Designing a minibinder against a FeoA-like protein

The target was a ferrous iron transporter FeoA-like domain-containing protein from Bacillota.

Target sequence: MIKEVKLDEVEIKSKVKVLGIAKESKVRRKIMDMGIVRGTEIYIEGKAPMGDPIALRLRGYSLSLRKSEARDIMVELI

Starting binder sequence: SISGLPVAFLTITAADIRRYLRQLRALIAGGRASENDLFHLAIYARHPEVDRALRREIERVQREVRRRL

Modelled complex:
């Protein structure tokens, strides 16, 4: 059974694989344009206690998201 | 370290950074600063909307956090 969690719930220094992006997300297209799609591997570089920002390491760059944007990304720990 | 790789922001603005600084300064006053705060301050300092005044404010807060660690 795959343990699906929202990206904003993942602890820092964890590696995850993207399962999908919430269909109702207002930033779905923008997230996909940054290369975040099913199967993308992400490393959680840092996470502010207040929820903004969450810093992600993708292949070749770091991306900072609001907590609300990260909440739209469903992932599994790997 | 994040040096050497690009940093991108999806929808975060200078206003969000100012709000974060206010929140962080309150946490520092309550004794709740961490190394993670230094990391996020360094990320925000690279935001394209950060002007000279905001950069100085970020640097001031960075120094304050370092003193508390």
């Amino acid at each position: 059974m795959i343990k699906e969690v929202k990206l904003d719930e993942v602890e820092i220094k964890s590696k995850v694989k993207v399962l999908g992006i919430a269909k109702e997300s207002k930033v779905r297209r923008k997230i996909m344009d940054m290369g975040i799609v099913r199967g993308t591997e992400i490393y959680i570089e840092g996470k502010a206690p207040m929820g903004d920002p969450i810093a992600l390491r993708l292949r070749g760059y770091s991306l900072s998201l609001r907590k609300s944007e990260a909440r739209d990304i469903m992932v599994e720990l790997i | 370290s994040i040096s050497g790789l690009p940093v991108a922001f999806l929808t975060i603005t200078a206003a969000d950074i100012r709000r974060y600084l206010r929140q962080l300064r309150a946490l520092i006053a309550g004794g709740r600063a961490s190394e993670n705060d230094l990391f996020h301050l360094a990320i925000y300092a690279r935001h394209p909307e950060v002007d000279r005044a905001l950069r100085r404010e970020i640097e001031r807060v960075q120094r304050e956090v370092r003193r508390r660690l």

All structures were computer models, and all binding outcomes were predicted from them rather than measured.

1. The first candidate put histidine in place of the binder's Thr11, glutamate in place of Thr13 and tyrosine in place of Asn36. In a loop, Thr11 had hydrogen-bonded to target Arg66 and Glu69, while Thr13 grazed that arginine. Asn36, in the binder's second helix, had bonded to the backbone of target Lys47. Predicted binding was weaker than for the starting design, which remained the baseline. No reliable pose emerged, so the loss could not be traced to any one replacement.

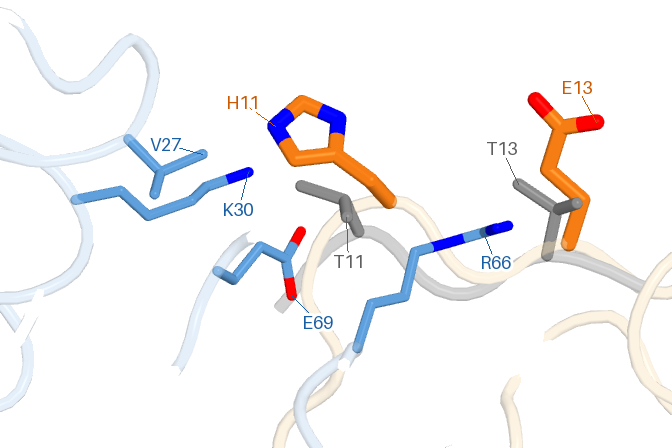
Histidine in place of Thr11 and glutamate in place of Thr13, with old side chains gray, new ones orange and target residues, including Arg66 and Glu69, blue. Throughout, dashed lines are the polar contacts of just the one model drawn; the discussion ignores those that don't recur across predictions.

2. Methionine went in place of Phe9, a residue of the binder's strand that lay against target Ser64. The candidate scored below the baseline. Its placement was uncertain, but a flexible chain may have covered the serine less well than a flat ring.

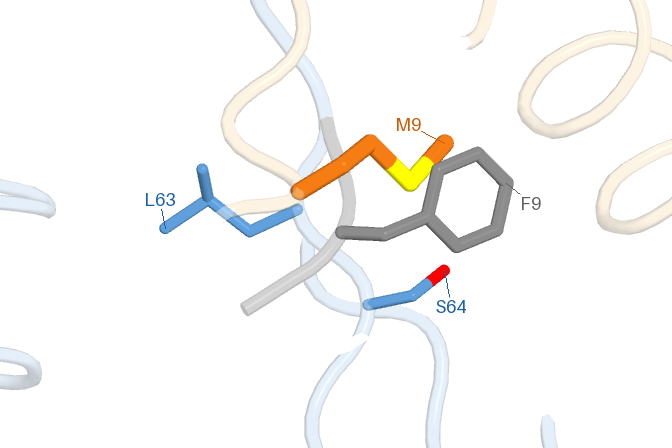
Methionine in place of Phe9, with target Leu63 and Ser64.

3. Phenylalanine was tried in place of Leu24, which sat in the binder's first helix and had no lasting contact with the target. The modelled interaction got much stronger, and this candidate became the baseline. The new ring rested on target Pro49. Binder Leu10 also gained contact with target Ile31, and binder Tyr20 with target Asp52 and Pro53. Aromatic rings pair well with proline, and the larger side chain probably bridged a gap that leucine could not.

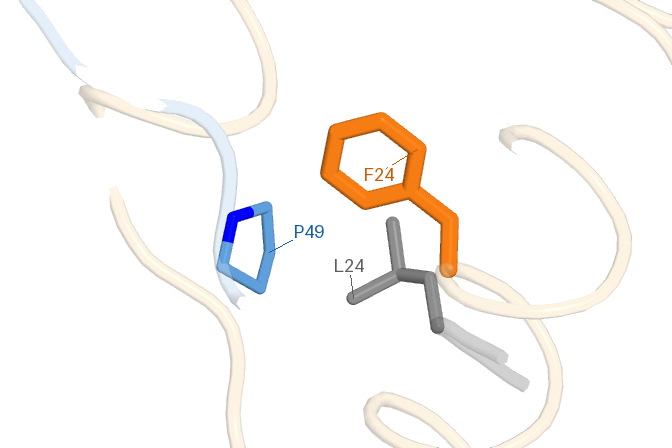
Phenylalanine in place of Leu24, with target Pro49.

4. Histidine was put in place of binder Leu10. This loop residue had nestled among target Val27, Lys30, Ile31, Leu65 and Glu69, its backbone bonded to that of target Ser64. Predicted binding was far weaker. No dependable pose was found, though a polar ring likely suited this largely hydrophobic pocket poorly.

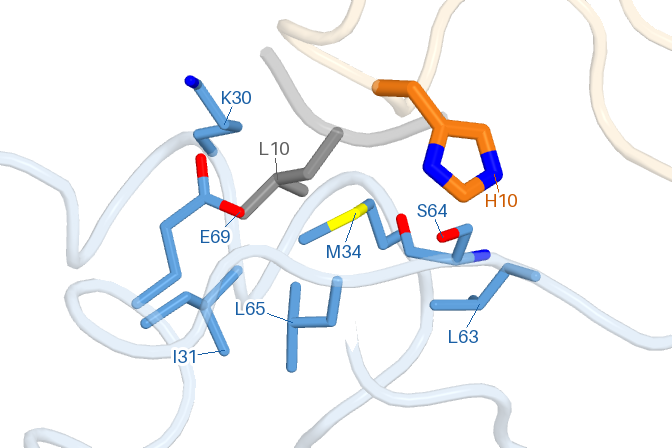
Histidine in place of Leu10, with target Lys30, Ile31, Ser64 and Leu65.

5. This candidate had glutamine in place of Asp16, which formed a salt bridge from the binder's first helix to target Arg66. It scored far below the baseline. The neutral glutamine only brushed the arginine, and the backbone of binder Thr11 lost its hydrogen bond to the same residue. The negative charge may therefore have both attracted the arginine and positioned it for the binder's loop.

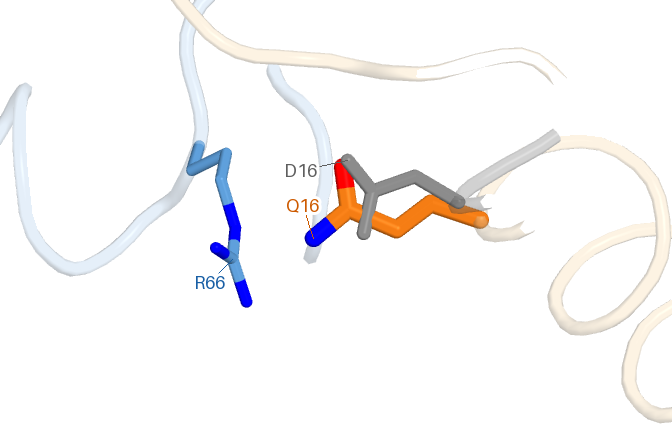
Glutamine in place of Asp16, with target Arg66.

6. The binder received valine in place of Phe9, alanine in place of Ile12 and asparagine in place of Asp37. Phe9 had covered target Ser64, the loop residue Ile12 had pressed against target Pro53, Ser64 and Leu65, and Asp37 in the second helix had just reached target Pro49. The modelled interaction got much weaker. The pose was unresolved; shrinking two hydrophobic side chains plausibly removed packing, but the individual effects were not separated.

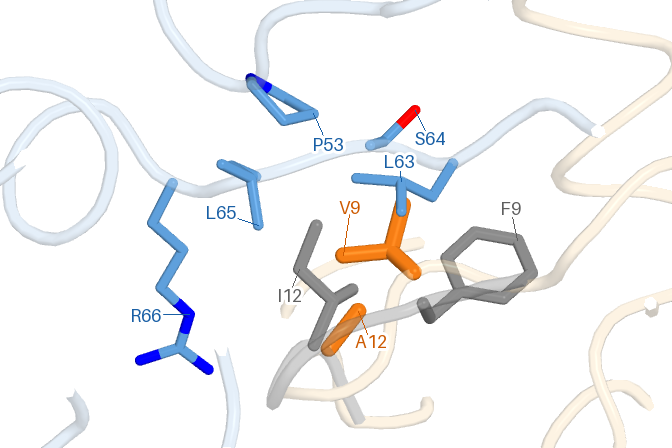
Valine in place of Phe9 and alanine in place of Ile12, with target Pro53, Ser64 and Leu65.

7. Leucine in place of binder Phe9 came with glycine in place of Phe39 and phenylalanine in place of Tyr44, the latter two in the second helix. On the target, the old residues had touched Ser64, the pair Glu45 and Ala55, and Pro53, respectively. Predicted binding was far weaker. The binder could not be placed reliably. Glycine removes side-chain packing and tends to loosen helices, although the other replacements may also have contributed.

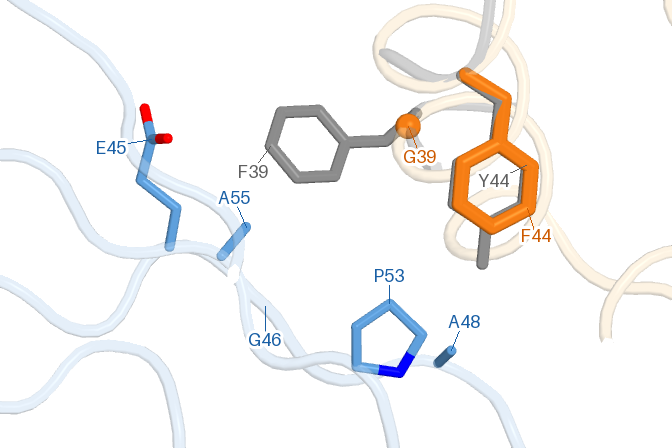
Glycine in place of Phe39 and phenylalanine in place of Tyr44, overlaid on the baseline's pose, with target Glu45, Pro53 and Ala55.

8. Tyrosine went in place of His40 in the binder's second helix. The histidine had lain along target Gly46, Lys47 and Ala48, hydrogen-bonding to the backbone of the last two. The candidate scored far below the baseline. Tyrosine reached target Pro53, Ile54 and Ala55 and bonded instead to the backbone of the first two, while binder Leu5 picked up target Gly60. The added packing apparently did not make up for losing the original hydrogen bonds.

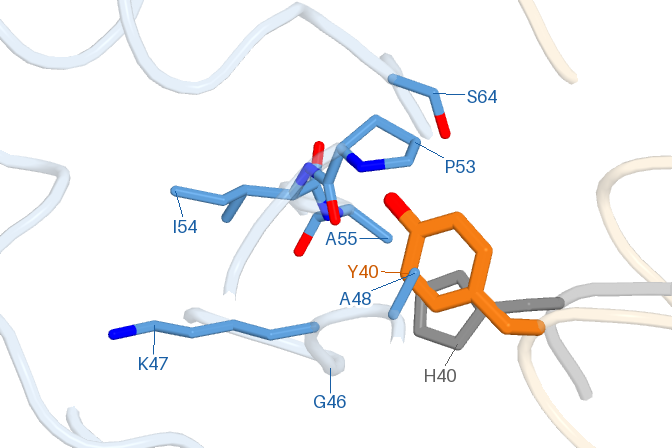
Tyrosine in place of His40, with target Lys47, Ala48, Pro53 and Ile54.

9. Serine was tried in place of binder Thr11, which leaned on target Lys30 and Glu69 and hydrogen-bonded to target Arg66 and Glu69. The modelled interaction got weaker. Serine bonded to the lysine and glutamate and kept a backbone bond to the arginine, but lost the side-chain bond to it, along with the packing. Those losses seemingly outweighed a new salt bridge between binder Arg19 and target Asp52.

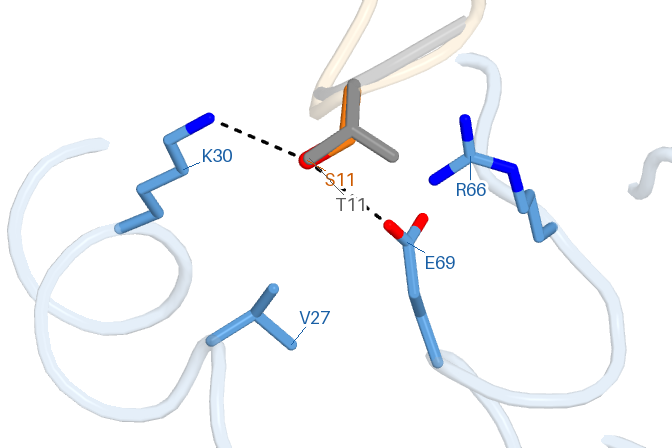
Serine in place of Thr11, with target Lys30, Arg66 and Glu69.

10. This candidate combined serine in place of binder Ala8, arginine in place of Ile12 and asparagine in place of Ile43. In the strand, Ala8 had touched target Tyr61 and paired with the backbone of target Ser62 and Ser64. Ile12 had sat against target Pro53, Ser64 and Leu65, while Ile43 in the second helix skimmed target Ala55, Ser62 and Ser64. Predicted binding was much weaker. No trustworthy pose resulted, but burying polar or charged groups where nonpolar ones had been was probably costly.

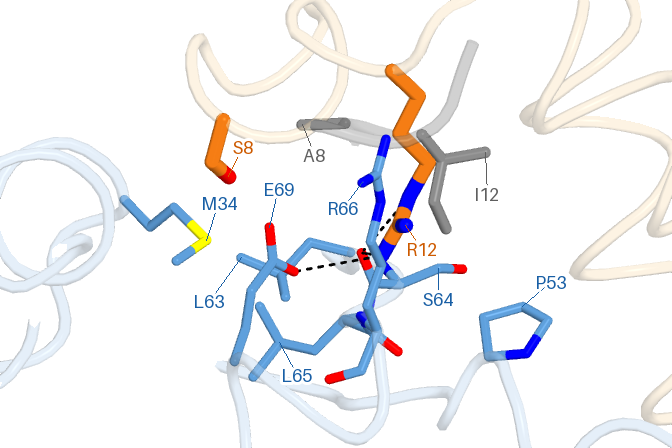
Arginine in place of Ile12 and serine in place of Ala8, with target Pro53, Ser64, Leu65 and Arg66.

11. Valine in place of binder Ile12 shortened the side chain that met target Pro53, Ser64 and Leu65 by a single carbon. The candidate scored far below the baseline. Valine made only glancing contact with target Ser64 and Arg66, suggesting that isoleucine's full length was needed to fill this space.

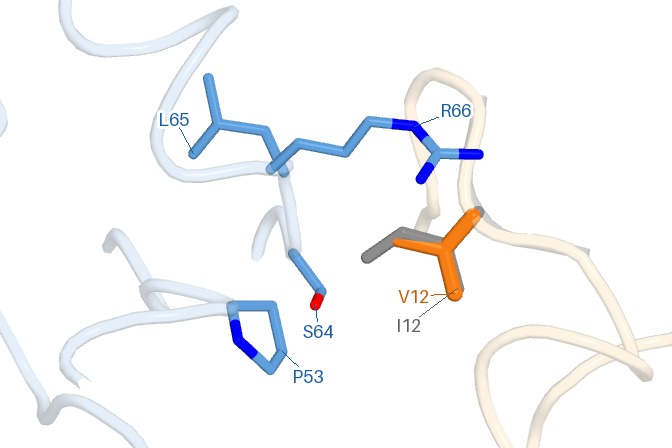
Valine in place of Ile12, with target Pro53, Ser64, Leu65 and Arg66.

12. Tryptophan went in place of binder His40, which ran along target Gly46 to Ala48 and bonded to the backbone there. The modelled interaction got stronger, and the replacement joined Phe24 in the baseline. Tryptophan kept that packing and the bond to target Lys47 while extending over target Pro53, Ile54 and Ala55. Binder Tyr20 lost contact with target Asp52, and binder Tyr44 with target Pro53. Like histidine and unlike tyrosine, tryptophan has a ring NH, which may have let it add surface while holding an original hydrogen bond.

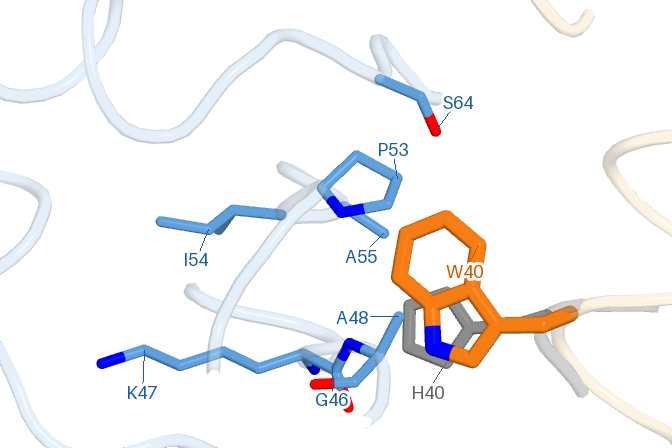
Tryptophan in place of His40, with target Gly46 to Ala48 and Pro53 to Ala55.

13. The binder took tyrosine in place of Leu5, tryptophan in place of Tyr20 and leucine in place of Asp37. Leu5, in the opening loop, had touched target Arg57, Tyr20 in the first helix had touched target Pro53, and Asp37 had no consistent partner. Predicted binding was stronger, and all three were carried forward. Tyr5 hydrogen-bonded to target Arg57 and lay against it and target Gly60 and Tyr61. Trp20 covered target Asp52 and Pro53, and Leu37 met target Pro49. Fuller coverage around the prolines was a plausible cause, though this candidate alone could not apportion credit.

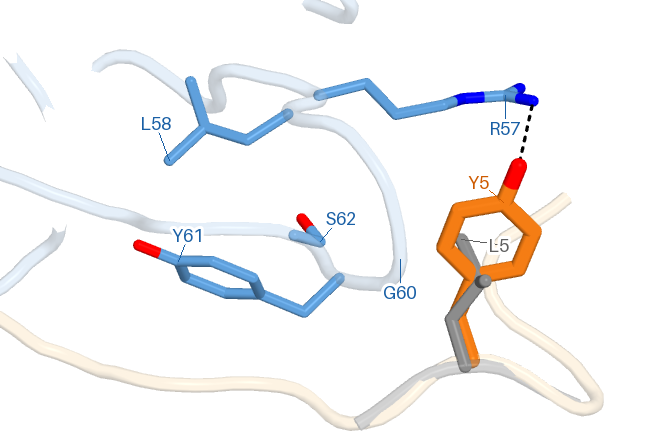
Tyrosine in place of Leu5, with target Arg57, Gly60 and Tyr61.

14. Isoleucine in place of binder Val7 came with glutamine in place of Leu10 and tyrosine in place of Phe39. The strand residue Val7 had grazed target Ser62, Leu10 had filled the pocket by target Ile31 and Leu65, and Phe39 had rested on target Glu45 and Ala55. The modelled interaction got far weaker. Gln10 traded the pocket and its backbone bond for contact with target Met34, while Ile7 and Tyr39 made only faint contact. Binder Tyr5 lost its hydrogen bond, and binder Ala8 and Ile12 lost some packing. The vacated pocket was a likely contributor, consistent with the earlier histidine there.

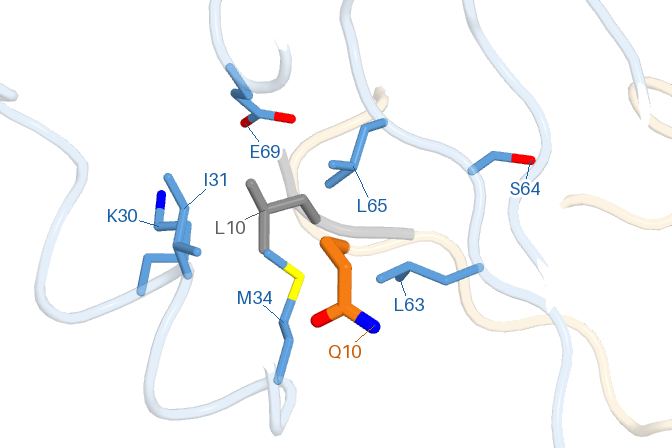
Glutamine in place of Leu10, with target Ile31, Met34, Ser64 and Leu65.

15. Arginine was put in place of Ile2, which lightly touched target Glu45 and Ser62 from the binder's opening loop. The candidate scored about level with the baseline and was not kept. Arginine found no stable partner, although binder Tyr5 gained a bond to the backbone of target Leu58 and contact with target Ser62. Position 2 appeared to contribute little.

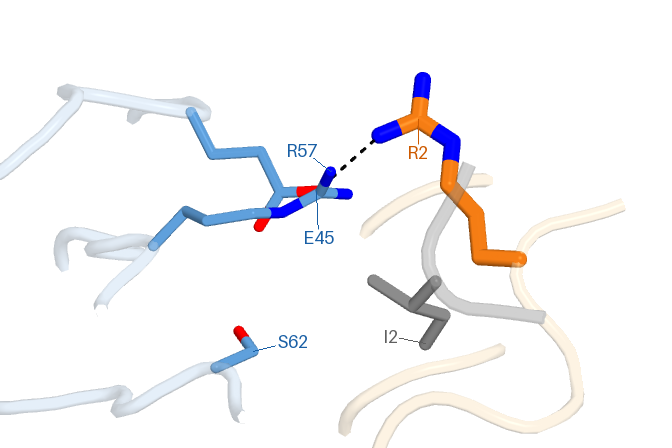
Arginine in place of Ile2, with target Glu45, Arg57 and Ser62.

16. Leucine returned in place of binder Tyr5, which had bonded to target Arg57 and also touched target Gly60 and Tyr61. Predicted binding was essentially unchanged, and the baseline kept tyrosine. Leucine retained only the packing against the arginine. The gain in candidate 13 therefore probably came from binder Trp20, Leu37 or both.

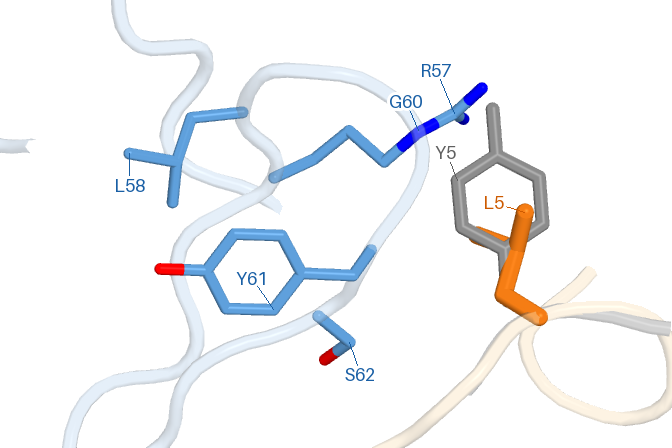
Leucine in place of Tyr5, with target Arg57, Gly60 and Tyr61.

17. Methionine went in place of both Val7 and Ala8 of the binder, with proline in place of Leu10. Val7 had skimmed target Ser62, Ala8 had paired with the target strand and touched its Tyr61, and Leu10 had occupied the hydrophobic pocket. The candidate scored far below the baseline. Met7 lay along target Ser62 to Ser64, Met8 kept the pairing but shifted to target Leu63, and binder Ile2 gained target Glu45. Pro10 left the pocket for target Met34 and Leu63 and lost the backbone bond to target Ser64. Proline's short reach and missing backbone NH offered a likely explanation, though its effect was not isolated.

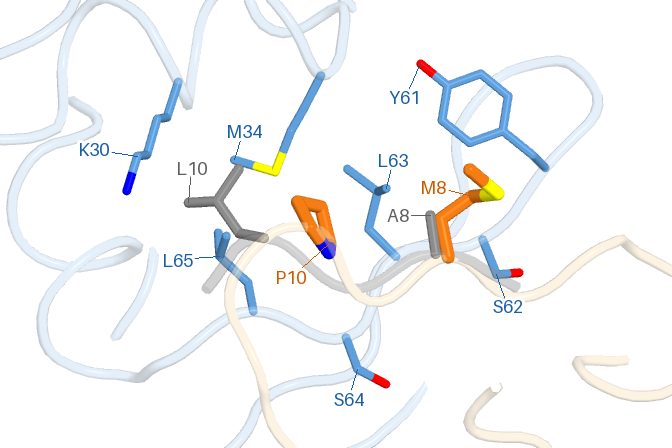
Proline in place of Leu10 and methionine in place of Ala8, with target Met34, Tyr61, Leu63 and Ser64.

18. Arginine was tried in place of binder Thr11, which hydrogen-bonded to target Arg66 and Glu69 and leaned on the latter. The modelled interaction stayed about as strong, and threonine was retained. Only the backbone bond to target Arg66 survived, but binder Arg19 no longer sat near that like charge. Reduced repulsion may have offset the lost contacts, although the contacts did not clearly explain why arginine was tolerated when serine was not.

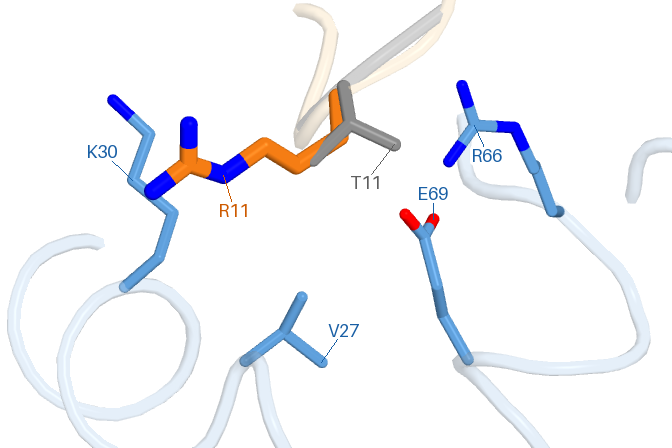
Arginine in place of Thr11, with target Lys30, Arg66 and Glu69.

The best design was candidate 13, which carried Tyr5, Trp20, Phe24, Leu37 and Trp40. Its predicted binding was far stronger than that of the starting design, and its interface was modelled with confidence.

Final binder sequence: SISGYPVAFLTITAADIRRWLRQFRALIAGGRASENLLFWLAIYARHPEVDRALRREIERVQREVRRRL

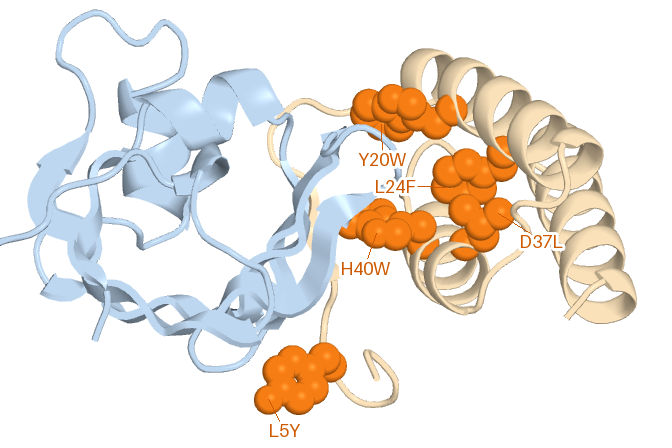
The whole final complex, with the target pale blue, the binder pale orange and side chains that differ from the start as orange spheres.

Overall, the predictions favored a binder whose backbone at positions 6, 8 and 10 paired with target Ser62 and Ser64. Beside that strand, they favored leucine at 10 for the hydrophobic pocket, isoleucine at 12 and a negative charge at 16 facing target Arg66. Phenylalanine was preferred to methionine at 9, and threonine to serine at 11.

The predicted gains came with large nonpolar side chains around target Pro49 and Pro53: phenylalanine at binder position 24, tryptophan at 40 with its bond to the backbone of target Lys47, and tryptophan at 20 with leucine at 37, a pair never separated. Positions 2 and 5 tolerated the alternatives tried. The predictions disfavored polar residues or proline at 10, a shorter side chain at 12, a neutral one at 16 and tyrosine at 40. Replacing binder Phe39 also looked risky, though it was tested only alongside other replacements, as was proline at 10.